Interviewer: What is the target, and where does the binder sit?

Designer: It is a bacterial bleomycin resistance protein. A helical minibinder of 67 residues lies against a patch of helices and loops that mixes hydrophobic, polar and charged side chains. All structures and outcomes here are computed, not measured, and real binding may differ.

Interviewer: The target sequence is: MTKKSSLIPELQVLNFQQSLDFYTRLAGFKILYMRPEGDFAMLEINGAQLMIEGLTNNRRSWVTAPIEKPFGRGMHLQIEVQDVCGLYRNFKAVDYPIFFEMEEKWYRIDDKETGNKQFLVQDPNGYLLRFFEYIGMRPLGL

The starting binder is: MSVEEELRQYYDAAMSGSKSKNDLELAMYKRWAKNDDEAALIIKLYLAIENGDEEAFDKAARKLEEQ

The predicted pose of the binder on its target:
């Protein structure tokens, strides 16, 4: 049984099926469960959990202001995956718009650097996703 | 009516404000997005509408018709 994460984003989406197709077919998320009435899915990739919910007349949709694309302005989700290059190729294979092309980025931590391979896409609603693969630590050069 | 001619009507409706851009994207998705390639083209069509970029729209519309 998959342990529930202590933080699970829930994204309001305009077109539920379009968003579900994006996360499952292009981005490689698995459906952990859906609700019987539709327009809700709990998704998982590499232990990261994410909910999507269609905008409906549901009184429990806690929208903080009238919304329009792009959604999620000023934030992004960092999502660790096991094969970021493979995922990037999936997006490129269908010519999906890339927000920021694949890069290798090293960040200083004390006397070392930690490295990521990463690229960014927006989902169909505009939510910014940074997919990355940890590639190790290295000492600072002399 | 060709796919490009139909899509031109969608573009014109968006620019005139007679229909919501999000409603037009949903309609395009439901009508033409049968695979990942076409789904990506719908995103490009939406972005072209959002930016008022007629050249980008026509390019993506032509690719969709070639499907």
């Amino acid at each position: 049984m998959t342990k529930k994460s202590s933080l699970i984003p829930e994204l309001q989406v305009l077109n539920f099926q379009q968003s579900l197709d994006f996360y499952t077919r292009l981005a490689g998320f698995k459906i952990l469960y859906m609700r019987p009435e539709g327009d809700f899915a709990m998704l998982e990739i590499n232990g990261a959990q994410l909910m999507i919910e269609g905008l409906t007349n549901n009184r429990r949709s806690w929208v903080t202001a009238p919304i329009e694309k792009p959604f999620g302005r000023g934030m992004h989700l960092q999502i660790e995956v096991q094969d970021v290059c493979g995922l990037y190729r999936n997006f490129k294979a269908v010519d999906y718009p890339i927000f920021f092309e694949m890069e290798e980025k090293w960040y200083r931590i004390d006397d070392k650097e930690t490295g990521n391979k990463q690229f960014l896409v927006q989902d169909p609603n505009g939510y910014l996703l940074r997919f990355f693969e940890y590639i190790g630590m290295r000492p600072l050069g002399l | 009516m060709s796919v490009e001619e139909e899509l031109r009507q969608y573009y014109d409706a968006a620019m005139s404000g007679s229909k919501s851009k999000n409603d037009l994207e949903l309609a395009m998705y439901k009508r033409w997005a049968k695979n990942d390639d076409e789904a990506a083209l719908i995103i490009k069509l939406y972005l072209a509408i959002e930016n008022g970029d007629e050249e980008a729209f026509d390019k993506a519309a032509r690719k969709l018709e070639e499907q």

Each round is compared with the parent, the best design so far. We begin with L26I, D36Y and L47I. Binder L26 touches target N15, D36 lies against target L26 and pairs with R25, and L47 rests on target P97. How would this variant fare?

Designer: Likely far worse than the parent, which stays. No reliable binding arrangement emerges, so contacts cannot tell us which mutation is responsible.

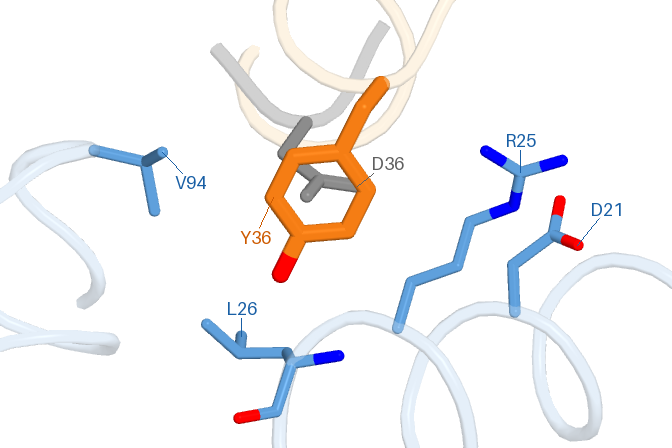
D36Y near target D21, R25, L26 and V94, with the old side chain gray, the new one orange and target residues blue. In every panel, a dashed line is a polar contact in that particular model; the text follows the consensus of the predictions, so the two can differ.

Interviewer: Next come N22D, E25N and K44V. N22 touches target L14, E25 hydrogen bonds to target Q18 and pairs with K69, and K44 engages the backbone and charge of target D95. Would binding differ?

Designer: Yes, it is predicted to be stronger, and this becomes the parent. The binder shifts: D22 takes over the salt bridge to target K69, N25 keeps the Q18 bond, and V44 settles against target V94 and Y96. Binder I43 also gains target Q18 and F22. Better hydrophobic packing may explain the gain, though no single mutation can claim it.

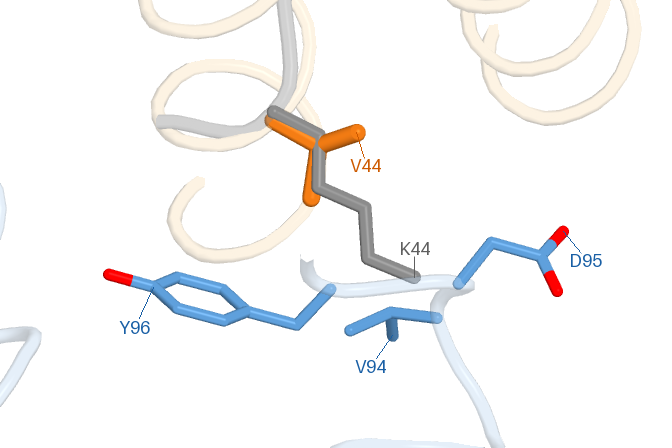
K44V beside target V94, D95 and Y96, with the old binder laid onto the new pose.

Interviewer: Take D22L, I43S and K63H. D22 pairs with target K69, I43 nestles among target Q18, F22, Y96 and P124, and K63 engages target D95 and the A93 backbone. Better, worse or the same?

Designer: Far worse in the prediction, with no dependable placement. Giving up salt bridges while making a hydrophobic contact small and polar probably removes too much.

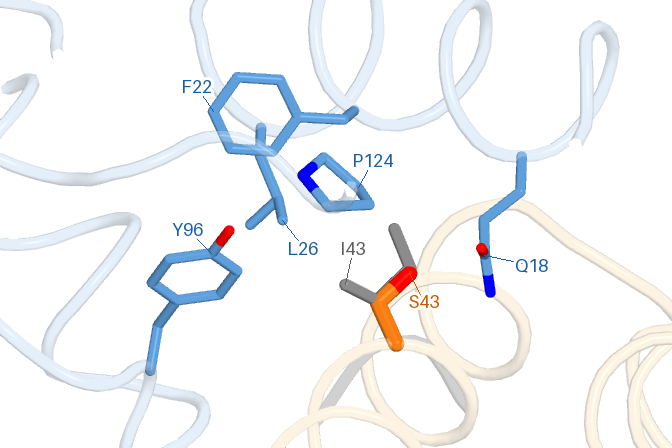
I43S overlaid on the parent's pose, near target Q18, F22, Y96 and P124.

Interviewer: What about N35L, V44K and L47I? The backbone of loop residue N35 bonds to target R25, V44 touches target V94 and Y96, and L47 touches target Y96 and P97. Would the binder lose grip?

Designer: Yes, its predicted grip loosens greatly, and its position becomes uncertain. Lysine was accommodated at 44 in the starting design but may suit the shifted arrangement poorly. The other mutations could also contribute.

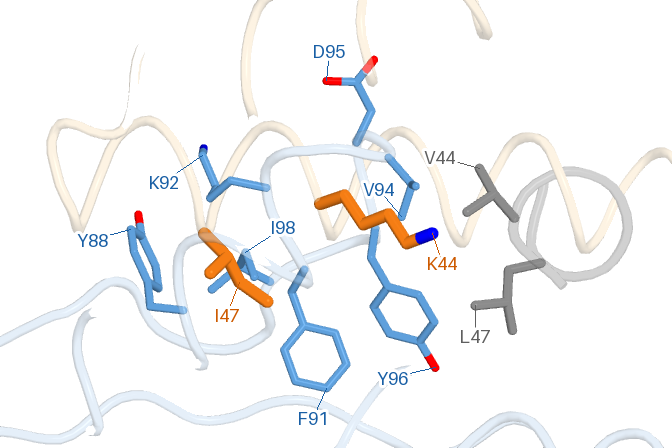
L47I and V44K overlaid on the parent's pose, near target V94, D95 and Y96.

Interviewer: Now Y29F and I43E. Y29, on helix 2, lies along target Q17 and Q18 and hydrogen bonds to D21, while I43 sits by target F22 and Y96. How would this pair fare?

Designer: Likely far worse, with no convincing complex. Phenylalanine lacks the hydrogen bonding hydroxyl, and glutamate would bring a charge against aromatic rings, where shedding its water is costly. Either could hurt.

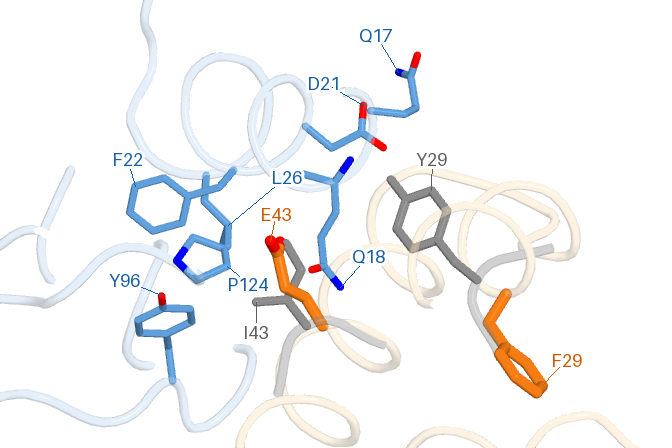
I43E and Y29F overlaid on the parent's pose, near target Q17, Q18, D21, F22 and Y96.

Interviewer: Would A39S with A56L change binding? A39, on helix 3, touches target D21 and R25, while A56, on helix 4, has no consistent contact.

Designer: Yes, binding is predicted to be much stronger, and both are carried forward. S39 hydrogen bonds to target D21, and L56 reaches target D95 and P97. The salt bridge to target R25 passes from binder D36 to D37. A small hydroxyl and a longer hydrophobic side chain each plausibly help, but their shares are unknown.

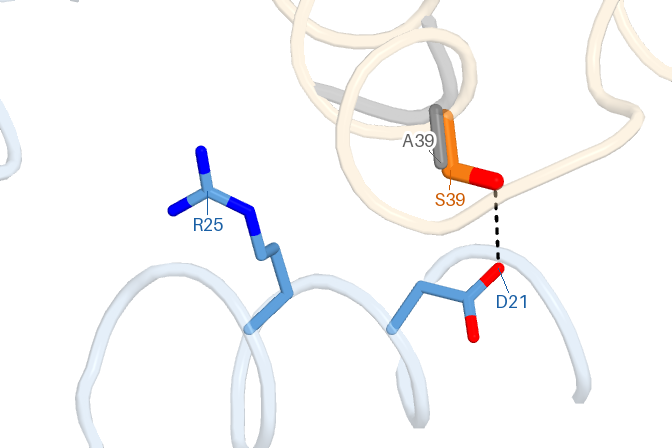
A39S beside target D21 and R25.

Interviewer: L24V changes a helix 2 residue with no lasting target contact. Is it better, worse or the same?

Designer: About the same, as modelled, so the parent stays. Valine makes no lasting contact either, which probably explains it, although binder A40 picks up target V94.

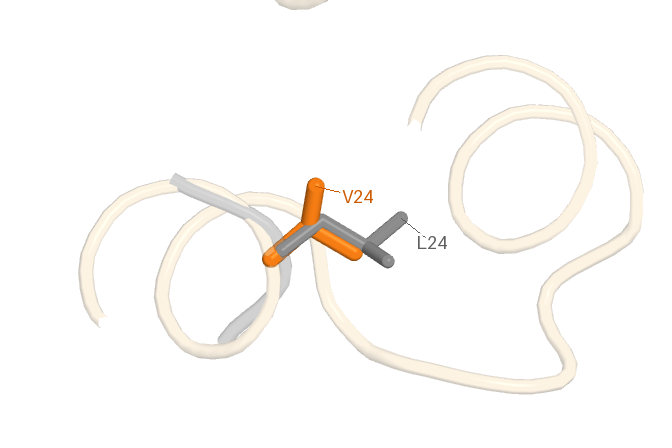
L24V, with no target residue close enough to be drawn.

Interviewer: Consider L41A, I43H and V44L, all on helix 3. L41 touches target V94, I43 touches target Q18, F22 and Y96, and V44 touches target V94 and Y96. Would the hold weaken?

Designer: Yes, sharply, according to the prediction, which finds no trustworthy fit. Changing size, shape and polarity together may spoil this hydrophobic face.

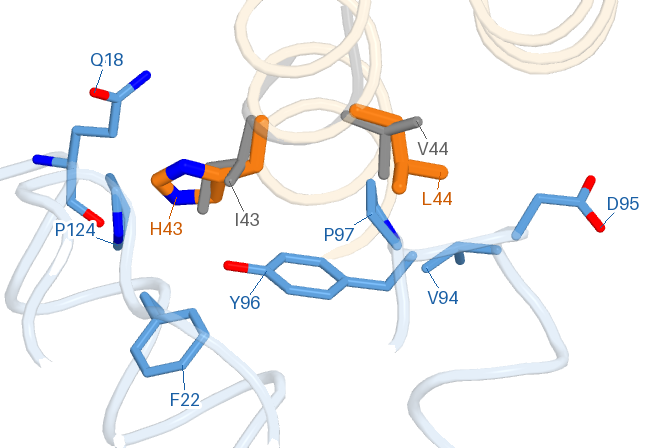
I43H and V44L overlaid on the parent's pose, near target Q18, F22, V94 and Y96.

Interviewer: Then D36Y, I43L and K63R. D36 touches target R25 and sits near the like charge of target D21. I43 meets target Q18, F22 and Y96, and K63 holds target A93 and D95. How would that compare?

Designer: Likely far worse than the parent. Y36 bonds to the target R25 backbone, L43 trades target Y96 for P124, and R63 keeps its partners and adds target V94. Elsewhere, binder D37 loses target R25, A40 loses target L26, and L56 loses target D95. Those losses may outweigh the additions.

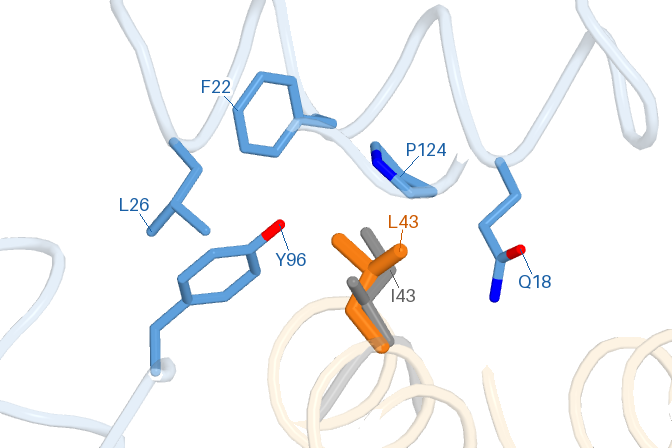
I43L among target Q18, F22, L26, Y96 and P124.

Interviewer: Y46 hydrogen bonds to target K69 and leans on P124. Would Y46G bind any differently?

Designer: Yes, more weakly, by prediction. Glycine keeps neither contact, binder S39 loses its bond to target D21, and the target R25 salt bridge returns to binder D36. The tyrosine's reach seems useful, and glycine may also destabilize the helix.

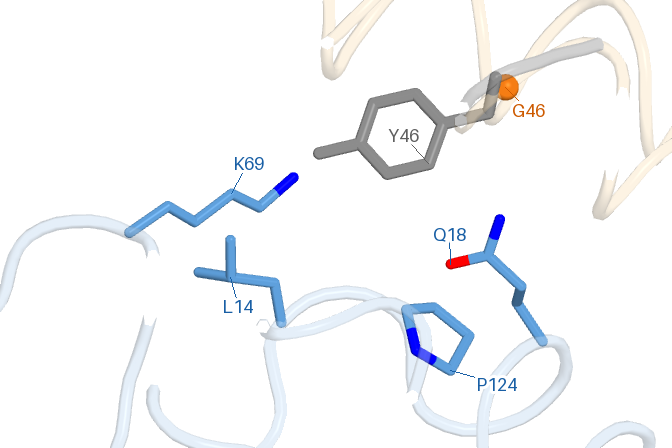
Y46G near target L14, Q18, K69 and P124.

Interviewer: D36P replaces the aspartate at the start of helix 3, against target R25 and close to D21. Is that better, worse or the same?

Designer: Better in the prediction, and it joins the parent. P36 still touches target R25. The likely benefit is removing a negative charge near target D21, and proline is often comfortable in a helix's first turn.

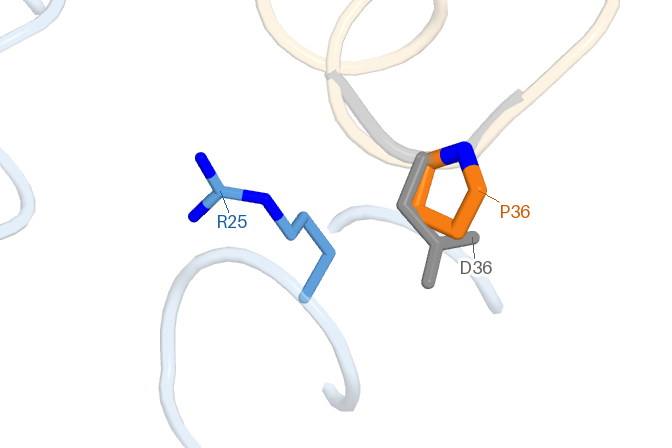
D36P beside target R25.

Interviewer: Next are L26A, A40L and N51R. Binder L26 grazes target N15, A40 rests on target L26, and N51 has no regular partner. Would the binder lose grip?

Designer: Yes, its grip is expected to loosen. A26 still grazes target N15, L40 adds target V94 and R51 reaches target P97, but binder D37 loses its salt bridge to target R25. Extra bulk at 40 might disturb that pairing.

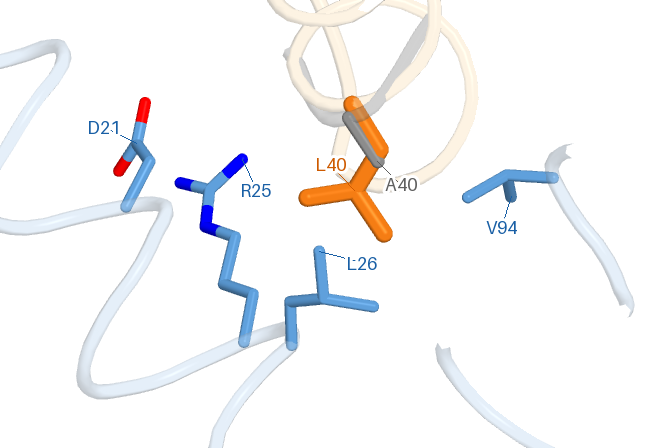
A40L near target D21, R25, L26 and V94.

Interviewer: Suppose A40L comes with K63R, where A40 touches target L26 and K63 holds target A93 and D95. How would it fare?

Designer: Likely worse. Both new side chains reach target V94, yet binder D37 loses target R25 and S39 loses target D21. Leucine may be wedging this stretch of helix away from its polar partners.

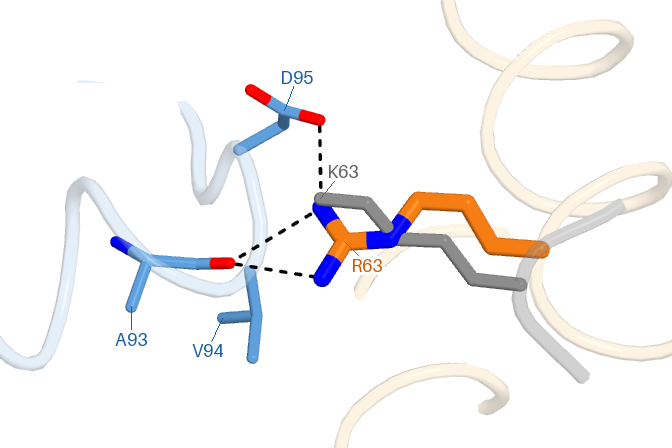
K63R beside target A93, V94 and D95.

Interviewer: N25 hydrogen bonds to target Q18, and Y46 to target K69. Would N25Y with Y46L alter binding?

Designer: Yes, it is computed to be far weaker. Y25 lies along target Q17 and Q18 and bonds to D21, while L46 touches target Q18. Target K69 loses both the tyrosine bond and its salt bridge with binder D22, and binder D37 loses target R25. The new contacts apparently cannot replace these polar links.

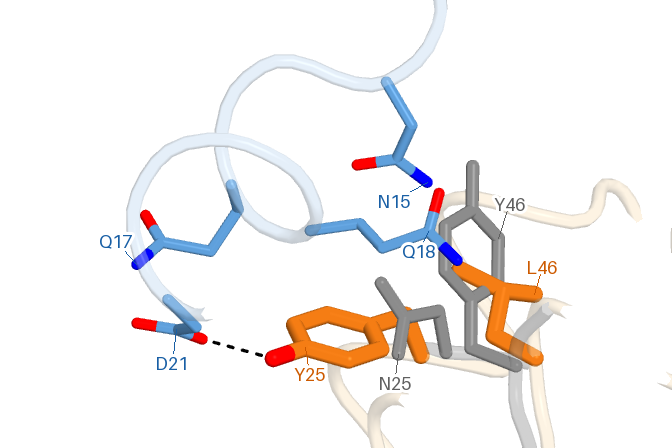
N25Y and Y46L near target N15, Q17, Q18 and D21, with the old binder laid onto the new pose.

Interviewer: Take A60I with K63R. A60 has no stable contact, and K63 engages target D95 and the A93 backbone. Better, worse or the same?

Designer: Predicted to be about the same, so neither is kept. I60 reaches target D95, while R63 keeps the backbone bond but drops the salt bridge. Binder I43 loses target Y96, and L56 loses target D95. Gains and losses may cancel.

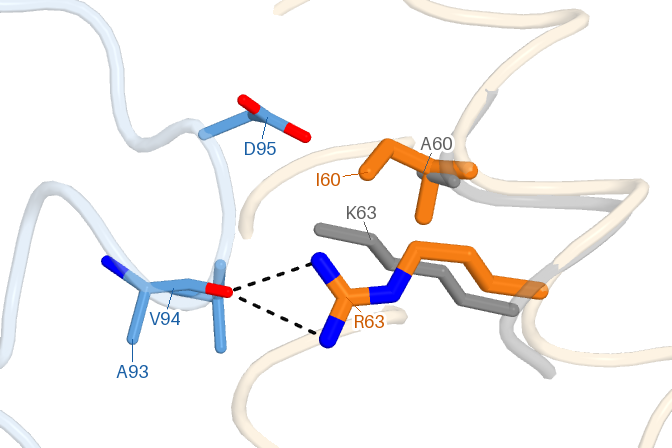
K63R and A60I beside target A93, V94 and D95.

Interviewer: What of I43Q, E50Q and L56A? I43 meets target Q18, F22 and Y96, E50 pairs with target K69, and L56 covers target D95 and P97. Would the hold slip?

Designer: Yes, the modelled hold is far weaker, with no well-defined placement. A polar side chain at 43, a lost charge at 50 and a shorter reach at 56 could all contribute.

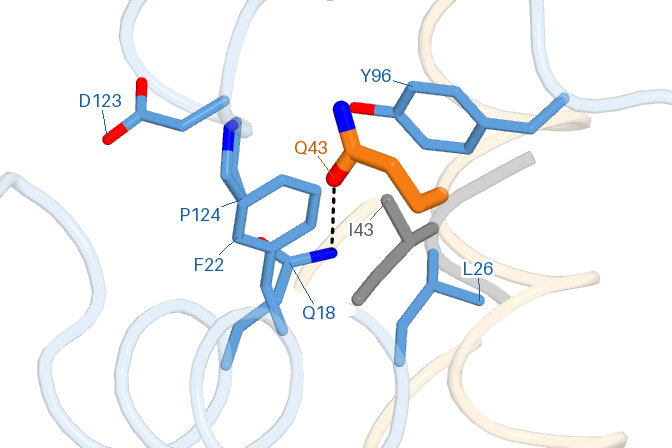
I43Q among target Q18, F22, Y96 and P124.

Interviewer: Now A40L, K63R and E66A. A40 touches target L26, K63 holds target A93 and D95, and E66 has no persistent contact. How would these compare with the parent?

Designer: Likely worse. L40 stays on target L26, R63 adds target V94, and A66 remains unengaged. Binder D37 again loses target R25, S39 loses its bond to target D21, and L56 leaves target D95. Crowding at 40 is again plausible.

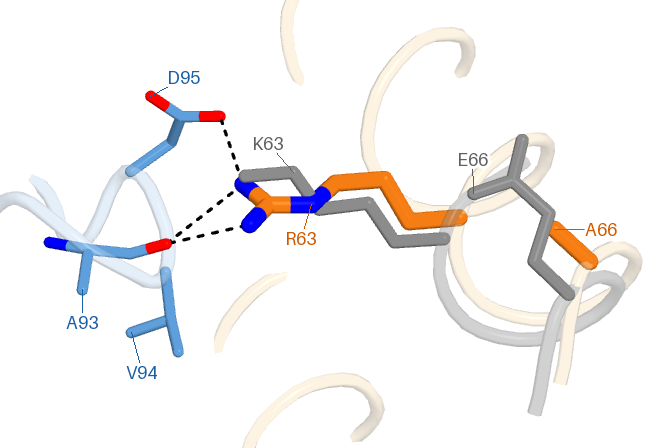
K63R and E66A, with target A93, V94 and D95.

Interviewer: Would N25S, L41V and L56V make a difference? N25 bonds to target Q18, L41 brushes target V94, and L56 lies on target D95 and P97.

Designer: Yes, predicted binding is much weaker. S25 keeps the bond, but neither valine holds a target contact, and binder I43 loses target Y96. The shorter side chains probably fall short of the surface, though their effects cannot be separated.

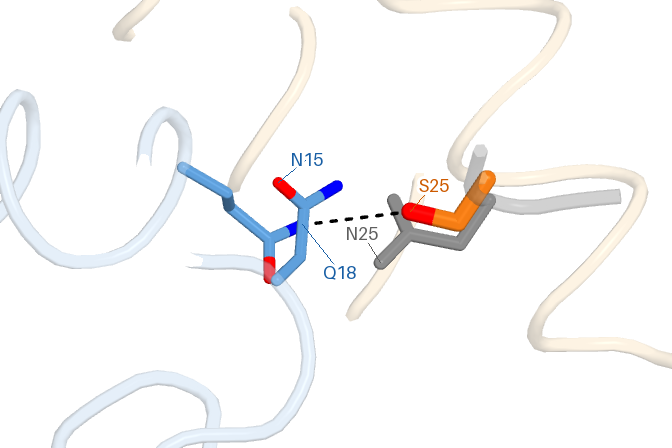
N25S beside target N15 and Q18.

Interviewer: And A40L with A60I, where A40 rests on target L26 and A60 has no firm contact? Is that better, worse or the same?

Designer: Worse, as predicted. L40 adds target V94 and I60 touches target D95, but binder D37 loses target R25, and S39 switches its hydrogen bond from target D21 to R25. Every A40L variant loses that salt bridge and fares worse, whereas A60I with K63R is neutral. That points to the leucine, although it never appears alone.

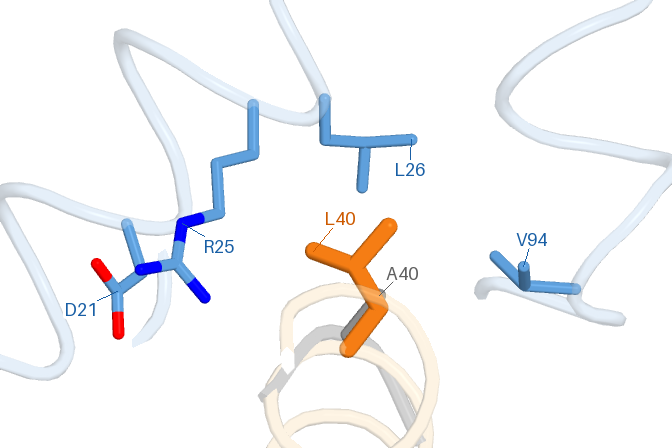
A40L with target D21, R25, L26 and V94.

Interviewer: Which design comes out best overall?

Designer: The one carrying N22D, E25N, D36P, A39S, K44V and A56L. It is predicted to bind far better than the start, with a confidently modelled interface.

Its sequence is: MSVEEELRQYYDAAMSGSKSKDDLNLAMYKRWAKNPDESALIIVLYLAIENGDEELFDKAARKLEEQ

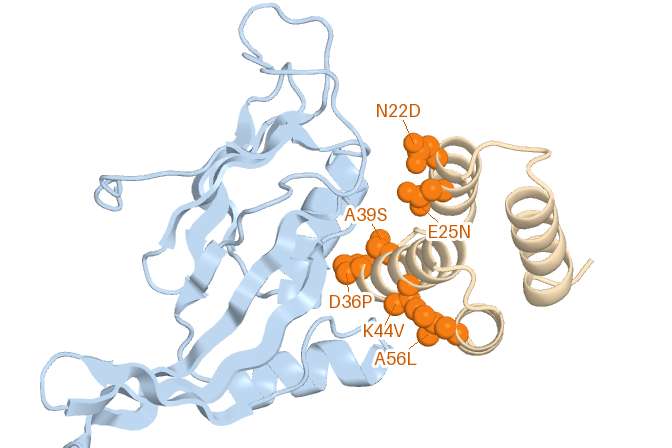
The whole final complex, with the target pale blue, the binder pale orange and side chains that differ from the start as orange spheres.

Interviewer: So what does this target want from a binder?

Designer: The predictions favor a closely fitted hydrophobic face on helix 3, with I43 against target Q18, F22 and Y96, V44 against target V94 and Y96, and L47 against target Y96 and P97. From helix 4, a leucine at 56 has the reach to meet target D95 and P97.

Around that face, they favor matched polar partners. Acidic D22 and E50 join the Y46 hydroxyl at target K69, N25 bonds to target Q18, and the hydroxyls of Y29 and S39 serve target D21. Binder D37 pairs with target R25, and K59 and K63 with target D95. Position 36 does better with proline than with an acid near target D21, and position 40 appears to need a small side chain.

They disfavor leucine at 40, removing the tyrosine at 46, and combinations that shorten 56. Every variant replacing I43 fares far worse, even with leucine, though always alongside other mutations. Added bulk is best avoided where it costs the surrounding salt bridges and hydrogen bonds.